Student: What surface of the target does this binder cover?

Tutor: It covers a mostly helical face of an RNA polymerase sigma-70 region 2 domain-containing protein from Flavobacteriia, where aromatic and aliphatic side chains lie among charged ones, many of them lysines. The structures here are models, and computation, rather than measurement, decides whether a change strengthens binding, weakens it or leaves it alone.

Student: The target sequence is: MQKSNYFIKGILESDEKIVTEIYNLFFHKVLSFVYKNNGQREDAEDIFQKALLQISARIKLRKLEVINNSFEAYLFTACKNLWRRELNKKQKRVTNHDVKELVNEELDMTYVLLEQERWELFRDKLEQLSGNCKHVLNLFLKKTSYDQIVKQLGYASETVARQRVFKCKAKLIEMIKADKRFRNLK

The starting design, a 68-residue minibinder, is: MSDTEFIWRLLMWLVLLTDEGSSEELREKIREEIKKYAKDPKFRKLVEEFAEFDDEDGYGEIFRKILN

A model of the two together, with the target as the first chain:
Amino acid sequence: MQKSNYFIKGILESDEKIVTEIYNLFFHKVLSFVYKNNGQREDAEDIFQKALLQISARIKLRKLEVINNSFEAYLFTACKNLWRRELNKKQKRVTNHDVKELVNEELDMTYVLLEQERWELFRDKLEQLSGNCKHVLNLFLKKTSYDQIVKQLGYASETVARQRVFKCKAKLIEMIKADKRFRNLK
Amino acid sequence: MSDTEFIWRLLMWLVLLTDEGSSEELREKIREEIKKYAKDPKFRKLVEEFAEFDDEDGYGEIFRKILN
């Protein structure tokens, strides 16, 4: 099982042994993905290197110390996103406007990865809620009216449903703020 | 982006905007993102509806101030 902190430290310190280990462990999956999606080995090497640089920048900006059990997932997701952008660029004629947009997308990649981690934390905590809280918050997130929430979940009144949504939302927020990952997502 | 996903993002942004540990840089970036989406009338309506729906928690004012 891979230790995310080990890889993060190696990237941050530019440790040649650890960076080589990252390539040995994970590059073949990226290479296979790129080959299946109209790319060459050189493309896979380029996006793998770009992904490591973007992860390094994110670590430095956020002072992220821990990616629990997900370094491979983050790396592979970053590589998929970079390759998808290259495919879109190749399928569209390049203009001055398009080049400017692609540069902006690369500059935003660190923020995209951060927003993805925030989203993953929120989803994880929503799934950890009790069944009742999960049901009512899923309806809330779908913009279900309170009269429909009452009907679907069997509450006594809209007042009771509003109270339940409030309590479940407060619980979700509490769980998110208490998670160690949240400190590094601010 | 779907309506449901955007409402999820509004809830996520509310958590970050109300946390005492959030930097002013982060808060400003979130405000800019909300204003950017609110240029589209569809998303502006969603932000306004979210602010009214969440008003009983006392947080709706945060989004109304951003839109004004």
């Amino acid at each position: 099982m891979q230790k995310s902190n080990y890889f993060i430290k190696g990237i941050l310190e530019s440790d040649e042994k650890i960076v080589t280990e990252i390539y040995n462990l994970f590059f073949h999956k990226v290479l296979s993905f790129v080959y299946k999606n109209n790319g060459q080995r050189e493309d896979a090497e380029d996006i793998f290197q770009k992904a490591l640089l973007q992860i390094s920048a994110r670590i430095k900006l956020r002072k992220l110390e821990v990616i629990n059990n997900s370094f491979e997932a983050y790396l592979f997701t970053a590589c998929k996103n970079l390759w998808r952008r290259e495919l879109n660029k190749k399928q569209k004629r390049v203009t001055n406007h398009d080049v400017k947009e692609l540069v902006n997308e690369e500059l935003d990649m660190t923020y995209v990865l951060l927003e993805q981690e925030r989203w993953e934390l929120f989803r994880d905590k929503l799934e950890q809620l009790s069944g009742n809280c999960k049901h009512v918050l899923n309806l809330f997130l779908k913009k279900t009216s309170y009269d429909q929430i009452v009907k679907q979940l069997g509450y006594a009144s809209e007042t009771v449903a509003r109270q339940r949504v409030f309590k479940c939302k407060a619980k979700l927020i509490e769980m998110i703020k208490a998670d160690k990952r949240f400190r590094n997502l601010k | 982006m779907s309506d449901t996903e955007f409402i999820w993002r509004l809830l996520m942004w509310l958590v970050l905007l109300t946390d005492e540990g959030s930097s002013e840089e982060l808060r400003e970036k979130i405000r800019e993102e909300i204003k950017k989406y609110a240029k589209d009338p569809k998303f502006r309506k969603l932000v306004e509806e979210f602010a009214e729906f969440d008003d009983e928690d006392g947080y709706g004012e945060i989004f109304r101030k951003i839109l004004n």

Each variant is compared with the best design so far, the baseline. What does L11F, in the binder's first helix, do?

Tutor: L11F is far superior by the score and becomes the baseline. The leucine rests only against target K169, whereas phenylalanine also reaches target F122, L137, F140, L141 and L172. Nearby, binder L14 and V15 gain contact with target I173 and I176, respectively. The ring probably fills a hydrophobic hollow that leucine leaves partly empty.

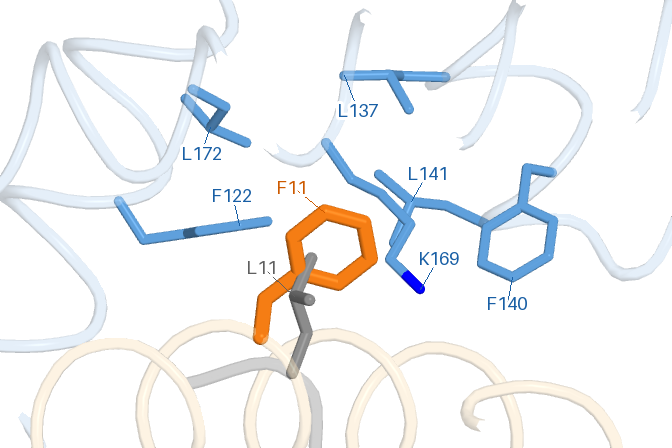
L11F is shown with the old side chain in gray, the new one in orange, and target F122, L137, F140, L141, K169 and L172 in blue. Throughout, dashed lines are the polar contacts of just the one model drawn; only those that persist from model to model count as bonds in the text.

Student: What about F11W at the same position?

Tutor: By the score, F11W is inferior, so phenylalanine stays. Tryptophan keeps most of the same neighbors but loses target L141. Binder L14 and V15 also lose their new contacts, and binder T18 loses a hydrogen bond to target K177. The larger ring may keep this stretch of helix from settling closely.

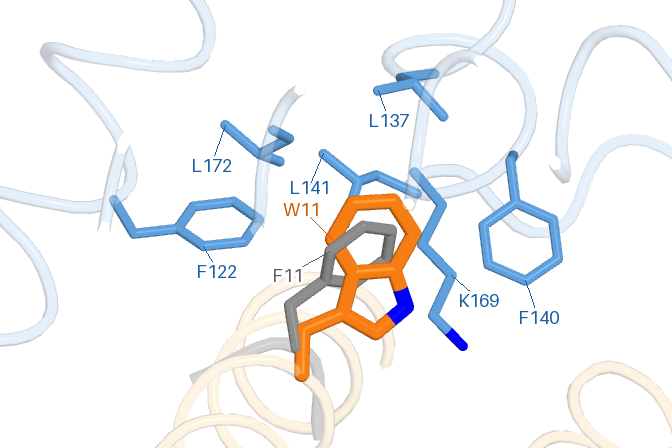
F11W is shown among target F122, L137, F140, L141, K169 and L172.

Student: And V15R, a turn further along the helix?

Tutor: That variant is far inferior by the score. Valine sits against target I173, I176, K177 and F182, while with arginine the binder has no reliable predicted placement. A long, positive side chain plausibly suits neither that largely nonpolar patch nor its lysine.

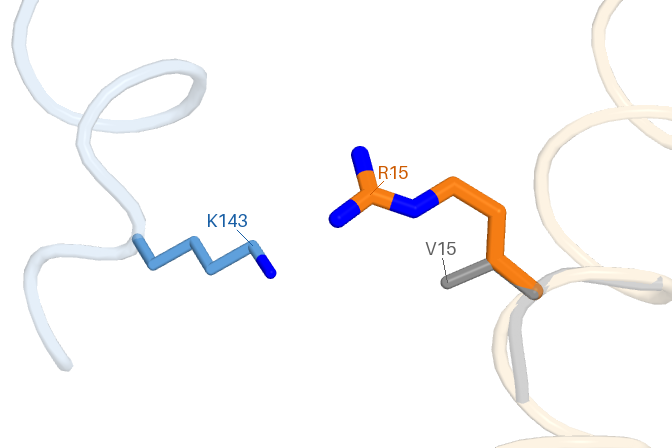
V15R is shown with target K143, the old binder laid onto the new pose.

Student: How does M12N, also in the first helix, fare?

Tutor: M12N scores as inferior to the baseline. Methionine spans target R118, F122 and I176, and asparagine retains only F122. The short, polar amide seems unable to cover the surface that a flexible, nonpolar chain can.

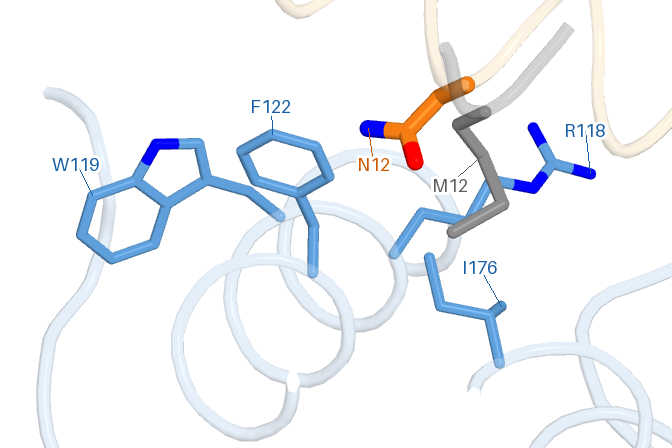
M12N appears beside target R118, W119, F122 and I176.

Student: What happens with F11Q?

Tutor: The score puts it far below the baseline. Phenylalanine nestles among target F122, L137, L172 and their neighbors, but the glutamine variant's model is too uncertain for its contacts to be read. Burying an amide there would probably cost its hydrogen bonds to water and return little packing.

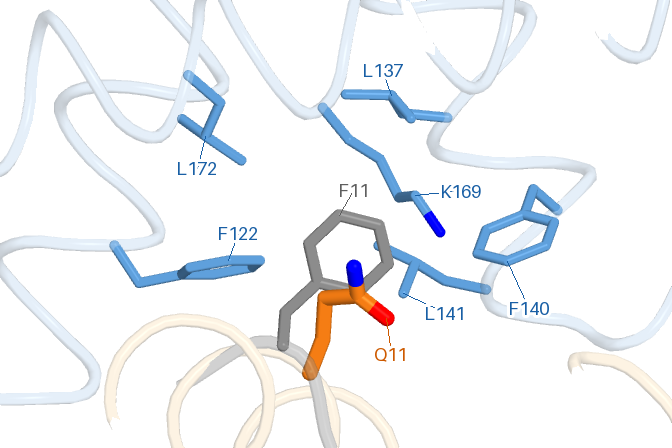
F11Q is drawn with target F122, L137, F140, L141, K169 and L172.

Student: In the third helix, what does F53R do?

Tutor: F53R is superior by the score, making L11F/F53R the baseline. Phenylalanine lies against target Y146, F166 and K169. Arginine instead runs along target F140 and K143 and hydrogen-bonds to the backbone of F140 and T144. Its guanidinium group suits exposed backbone carbonyls, which may explain the gain.

The whole binder also shifts. Its T4, E5 and W8 pick up target K142, W119 and L126, respectively, while its D3 and I7 leave target K143, so the benefit need not be entirely local.

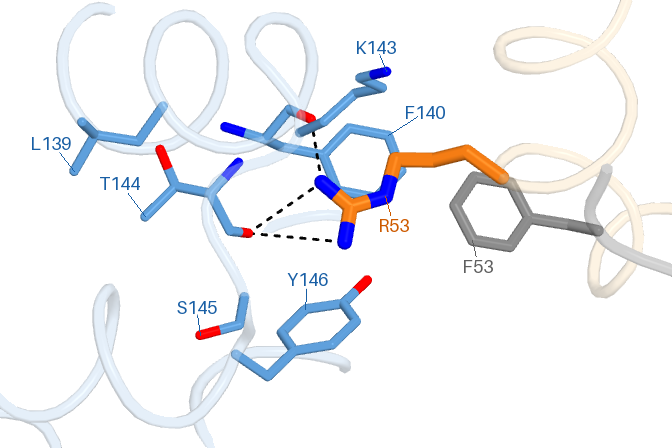
F53R is shown near target F140, K143, T144 and Y146, the old binder laid onto the new pose.

Student: What about K29R, in the second helix?

Tutor: It is about level by the score, and the baseline keeps lysine. Either side chain forms a salt bridge with target D108 and leans on target Y111, so these long, positive residues appear to do the same job.

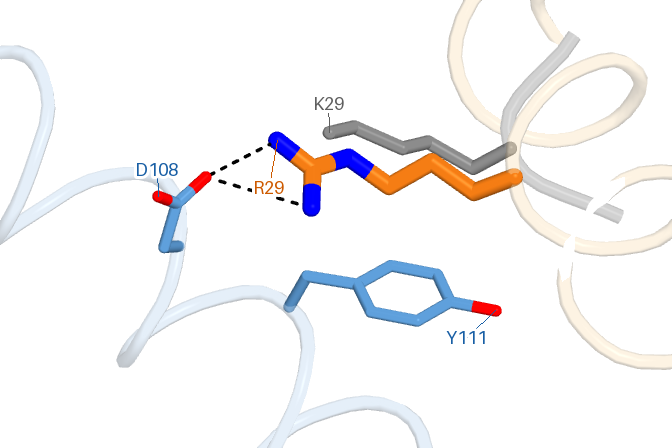
K29R appears with target D108 and Y111.

Student: How does G21E, in the loop after the first helix, turn out?

Tutor: It comes out inferior by the score. Glycine only grazes target K186, whereas glutamate lies against it and forms a salt bridge. Meanwhile, binder D19 loses its packing against target K177. An exposed salt bridge may be worth too little to offset that, or the loop may need glycine's backbone freedom.

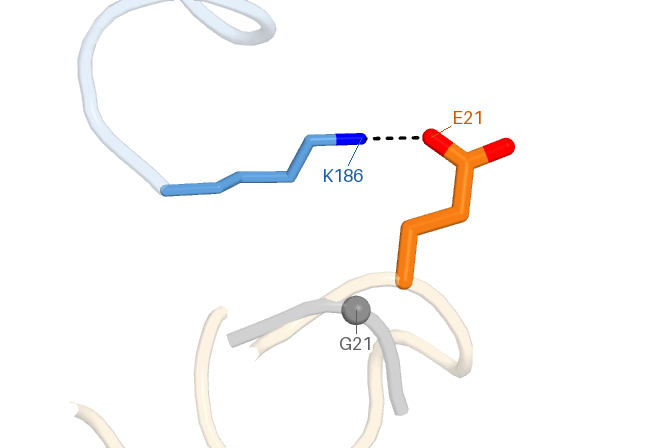
G21E is shown next to target K186.

Student: Back in the first helix, what does F11Y give?

Tutor: Tyrosine is inferior to phenylalanine by the score. In the current baseline, binder F11 touches target F122, K169, L172 and I173. Tyrosine loses I173, although binder R53 gains a hydrogen bond to the backbone of target K143. The added hydroxyl is probably awkward in a snug, nonpolar site.

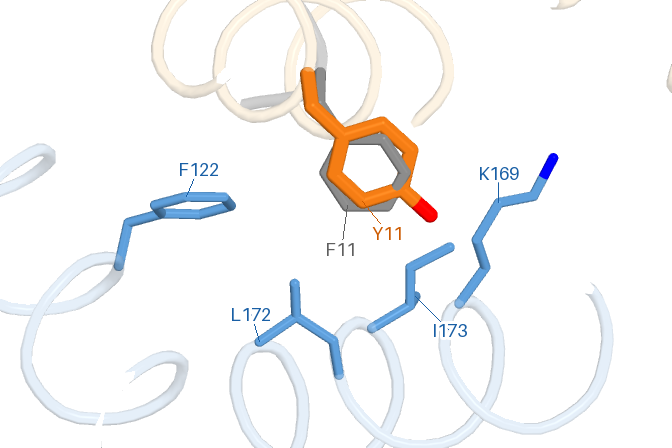
F11Y is drawn among target F122, K169, L172 and I173.

Student: And L16Q, near the end of that helix?

Tutor: The score ranks L16Q as inferior. Leucine contacts target R118 and F182, and glutamine keeps only F182. The binder also moves, gaining a salt bridge from its D3 to target K143 but losing the contacts that its T4, E5 and W8 acquire with F53R. Leucine's nonpolar bulk may help hold the helix in place.

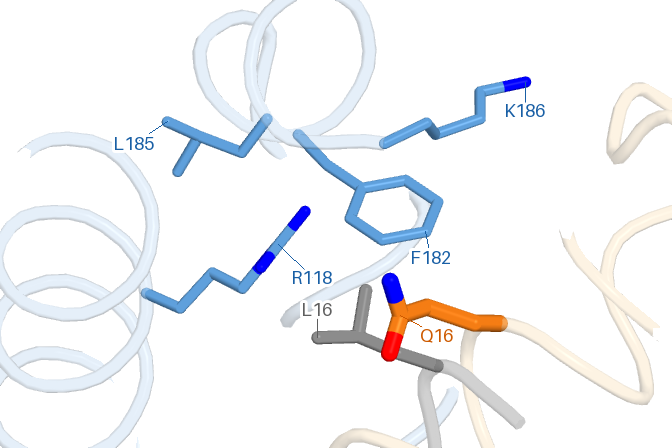
L16Q appears with target R118, F182, L185 and K186.

Student: What is the result of F11K?

Tutor: F11K is far inferior by the score. The ring that meets target F122, K169, L172 and I173 is gone, and no dependable bound arrangement emerges. Lysine would bring a charge into a hydrophobic site beside target K169, which is likely to be costly.

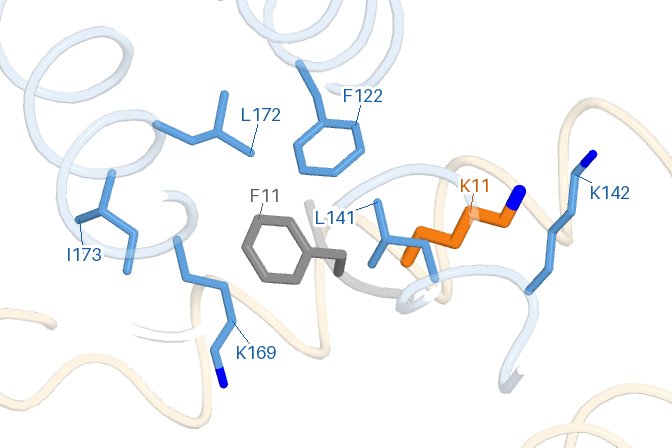
F11K is shown with target F122, L141, K142, K169, L172 and I173.

Student: How about G21S in the loop?

Tutor: By the score, it is inferior, and glycine remains. Serine turns a glancing touch on target K186 into packing and a hydrogen bond, so the contacts do not explain the result. Since glutamate also adds contact yet scores lower, the loop may favor a backbone shape that glycine adopts more easily.

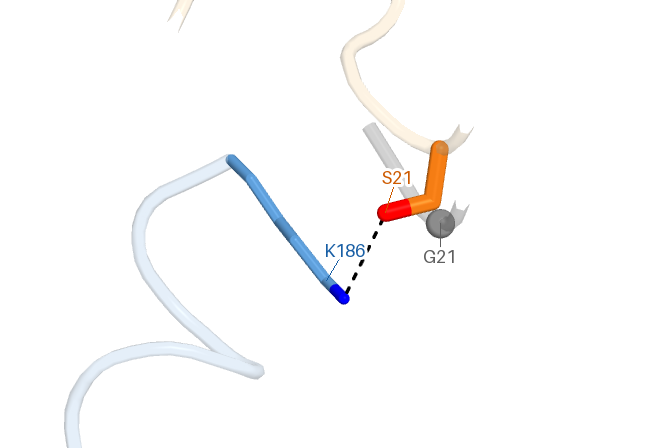
G21S is drawn beside target K186.

Student: What does E56A do in the third helix?

Tutor: It gives a variant that is inferior by the score. Glutamate forms a salt bridge with target R162, while alanine has no lasting contact with the target. Binder M12 also trades target W119 for I176 and F182, but the missing charge pair is the simplest explanation.

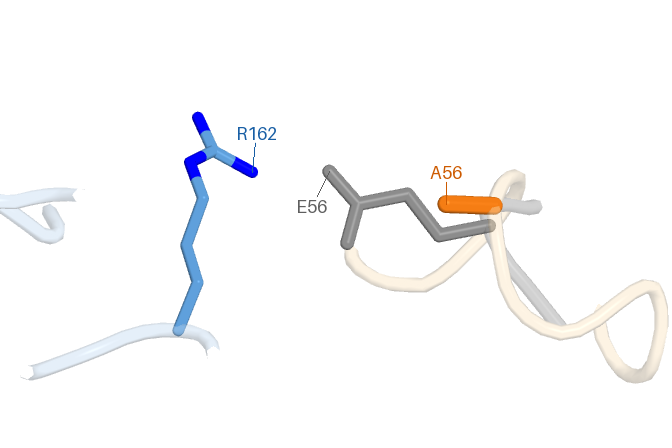
E56A appears with target R162.

Student: And L26S, in the second helix?

Tutor: L26S proves superior by the score and joins the baseline. Leucine rests against target R118 and K186, whereas serine hydrogen-bonds to R118 and to the backbone of K186. Binder R53 also gains a hydrogen bond to the backbone of target K143. A small hydroxyl side chain seems to suit this charged edge better than a hydrophobic one.

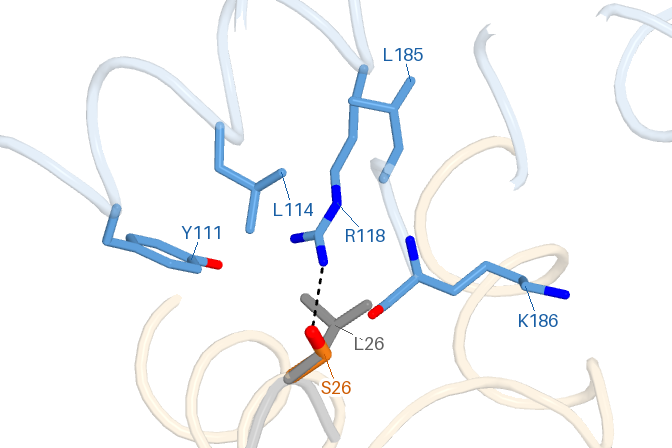
L26S is shown among target Y111, L114, R118, L185 and K186.

Student: How does V15M, in the first helix, compare?

Tutor: The score is essentially unchanged, so valine stays. In this baseline, valine touches target I173 and F182. Methionine keeps I173 and exchanges F182 for I176, while binder D19 loses its salt bridge to target K186. Taken with V15R, this suggests that the site accepts a longer side chain if it is nonpolar.

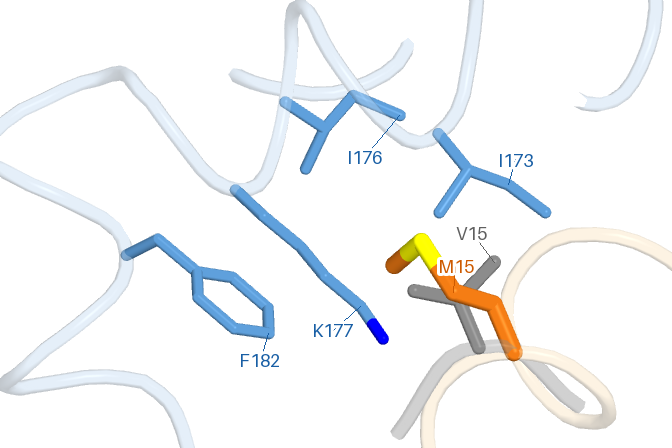
V15M is drawn with target I173, I176, K177 and F182.

Student: Which design is best overall?

Tutor: L11F/L26S/F53R, which is far superior to the start by the score and has a confidently predicted interface. Its sequence is: MSDTEFIWRLFMWLVLLTDEGSSEESREKIREEIKKYAKDPKFRKLVEEFAERDDEDGYGEIFRKILN

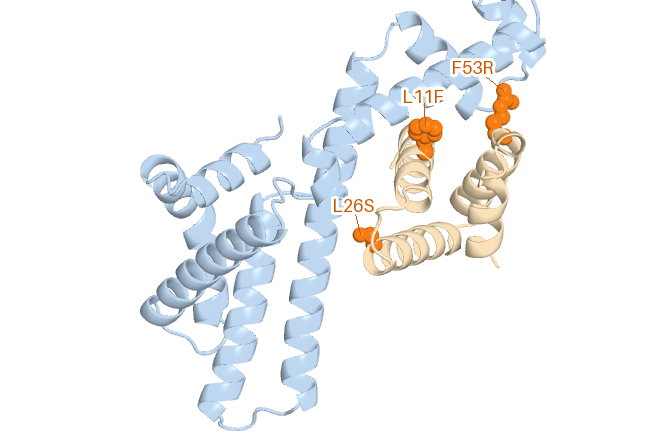
The whole final complex is shown with the target in pale blue, the binder in pale orange, and the L11F/L26S/F53R side chains as orange spheres.

Student: So what does this target want from a binder?

Tutor: The predictions favor a hydrophobic face on the binder's first helix, centered on phenylalanine at position 11 against target F122, K169, L172 and I173. Around it they favor methionine at 12, valine or methionine at 15, and leucine at 16. Binder W8 also packs broadly there, although no variant tests it.

Toward the edges, they favor well-placed polar groups: serine at 26 for target R118 and the K186 backbone, arginine at 53 for the backbone of target F140, K143 and T144, and glutamate at 56 for target R162. Lysine and arginine serve about equally at 29. Binder D19, E49, D54 and D57, also untested, pair with target lysines in the model.

For predicted binding, the main things to avoid are glutamine or lysine at 11 and arginine at 15, and leucine at 11 also falls well short. Tryptophan or tyrosine at 11, amides at 12 or 16, and alanine at 56 carry smaller penalties. The predictions also favor keeping glycine at 21, even over replacements that make more contact with the target.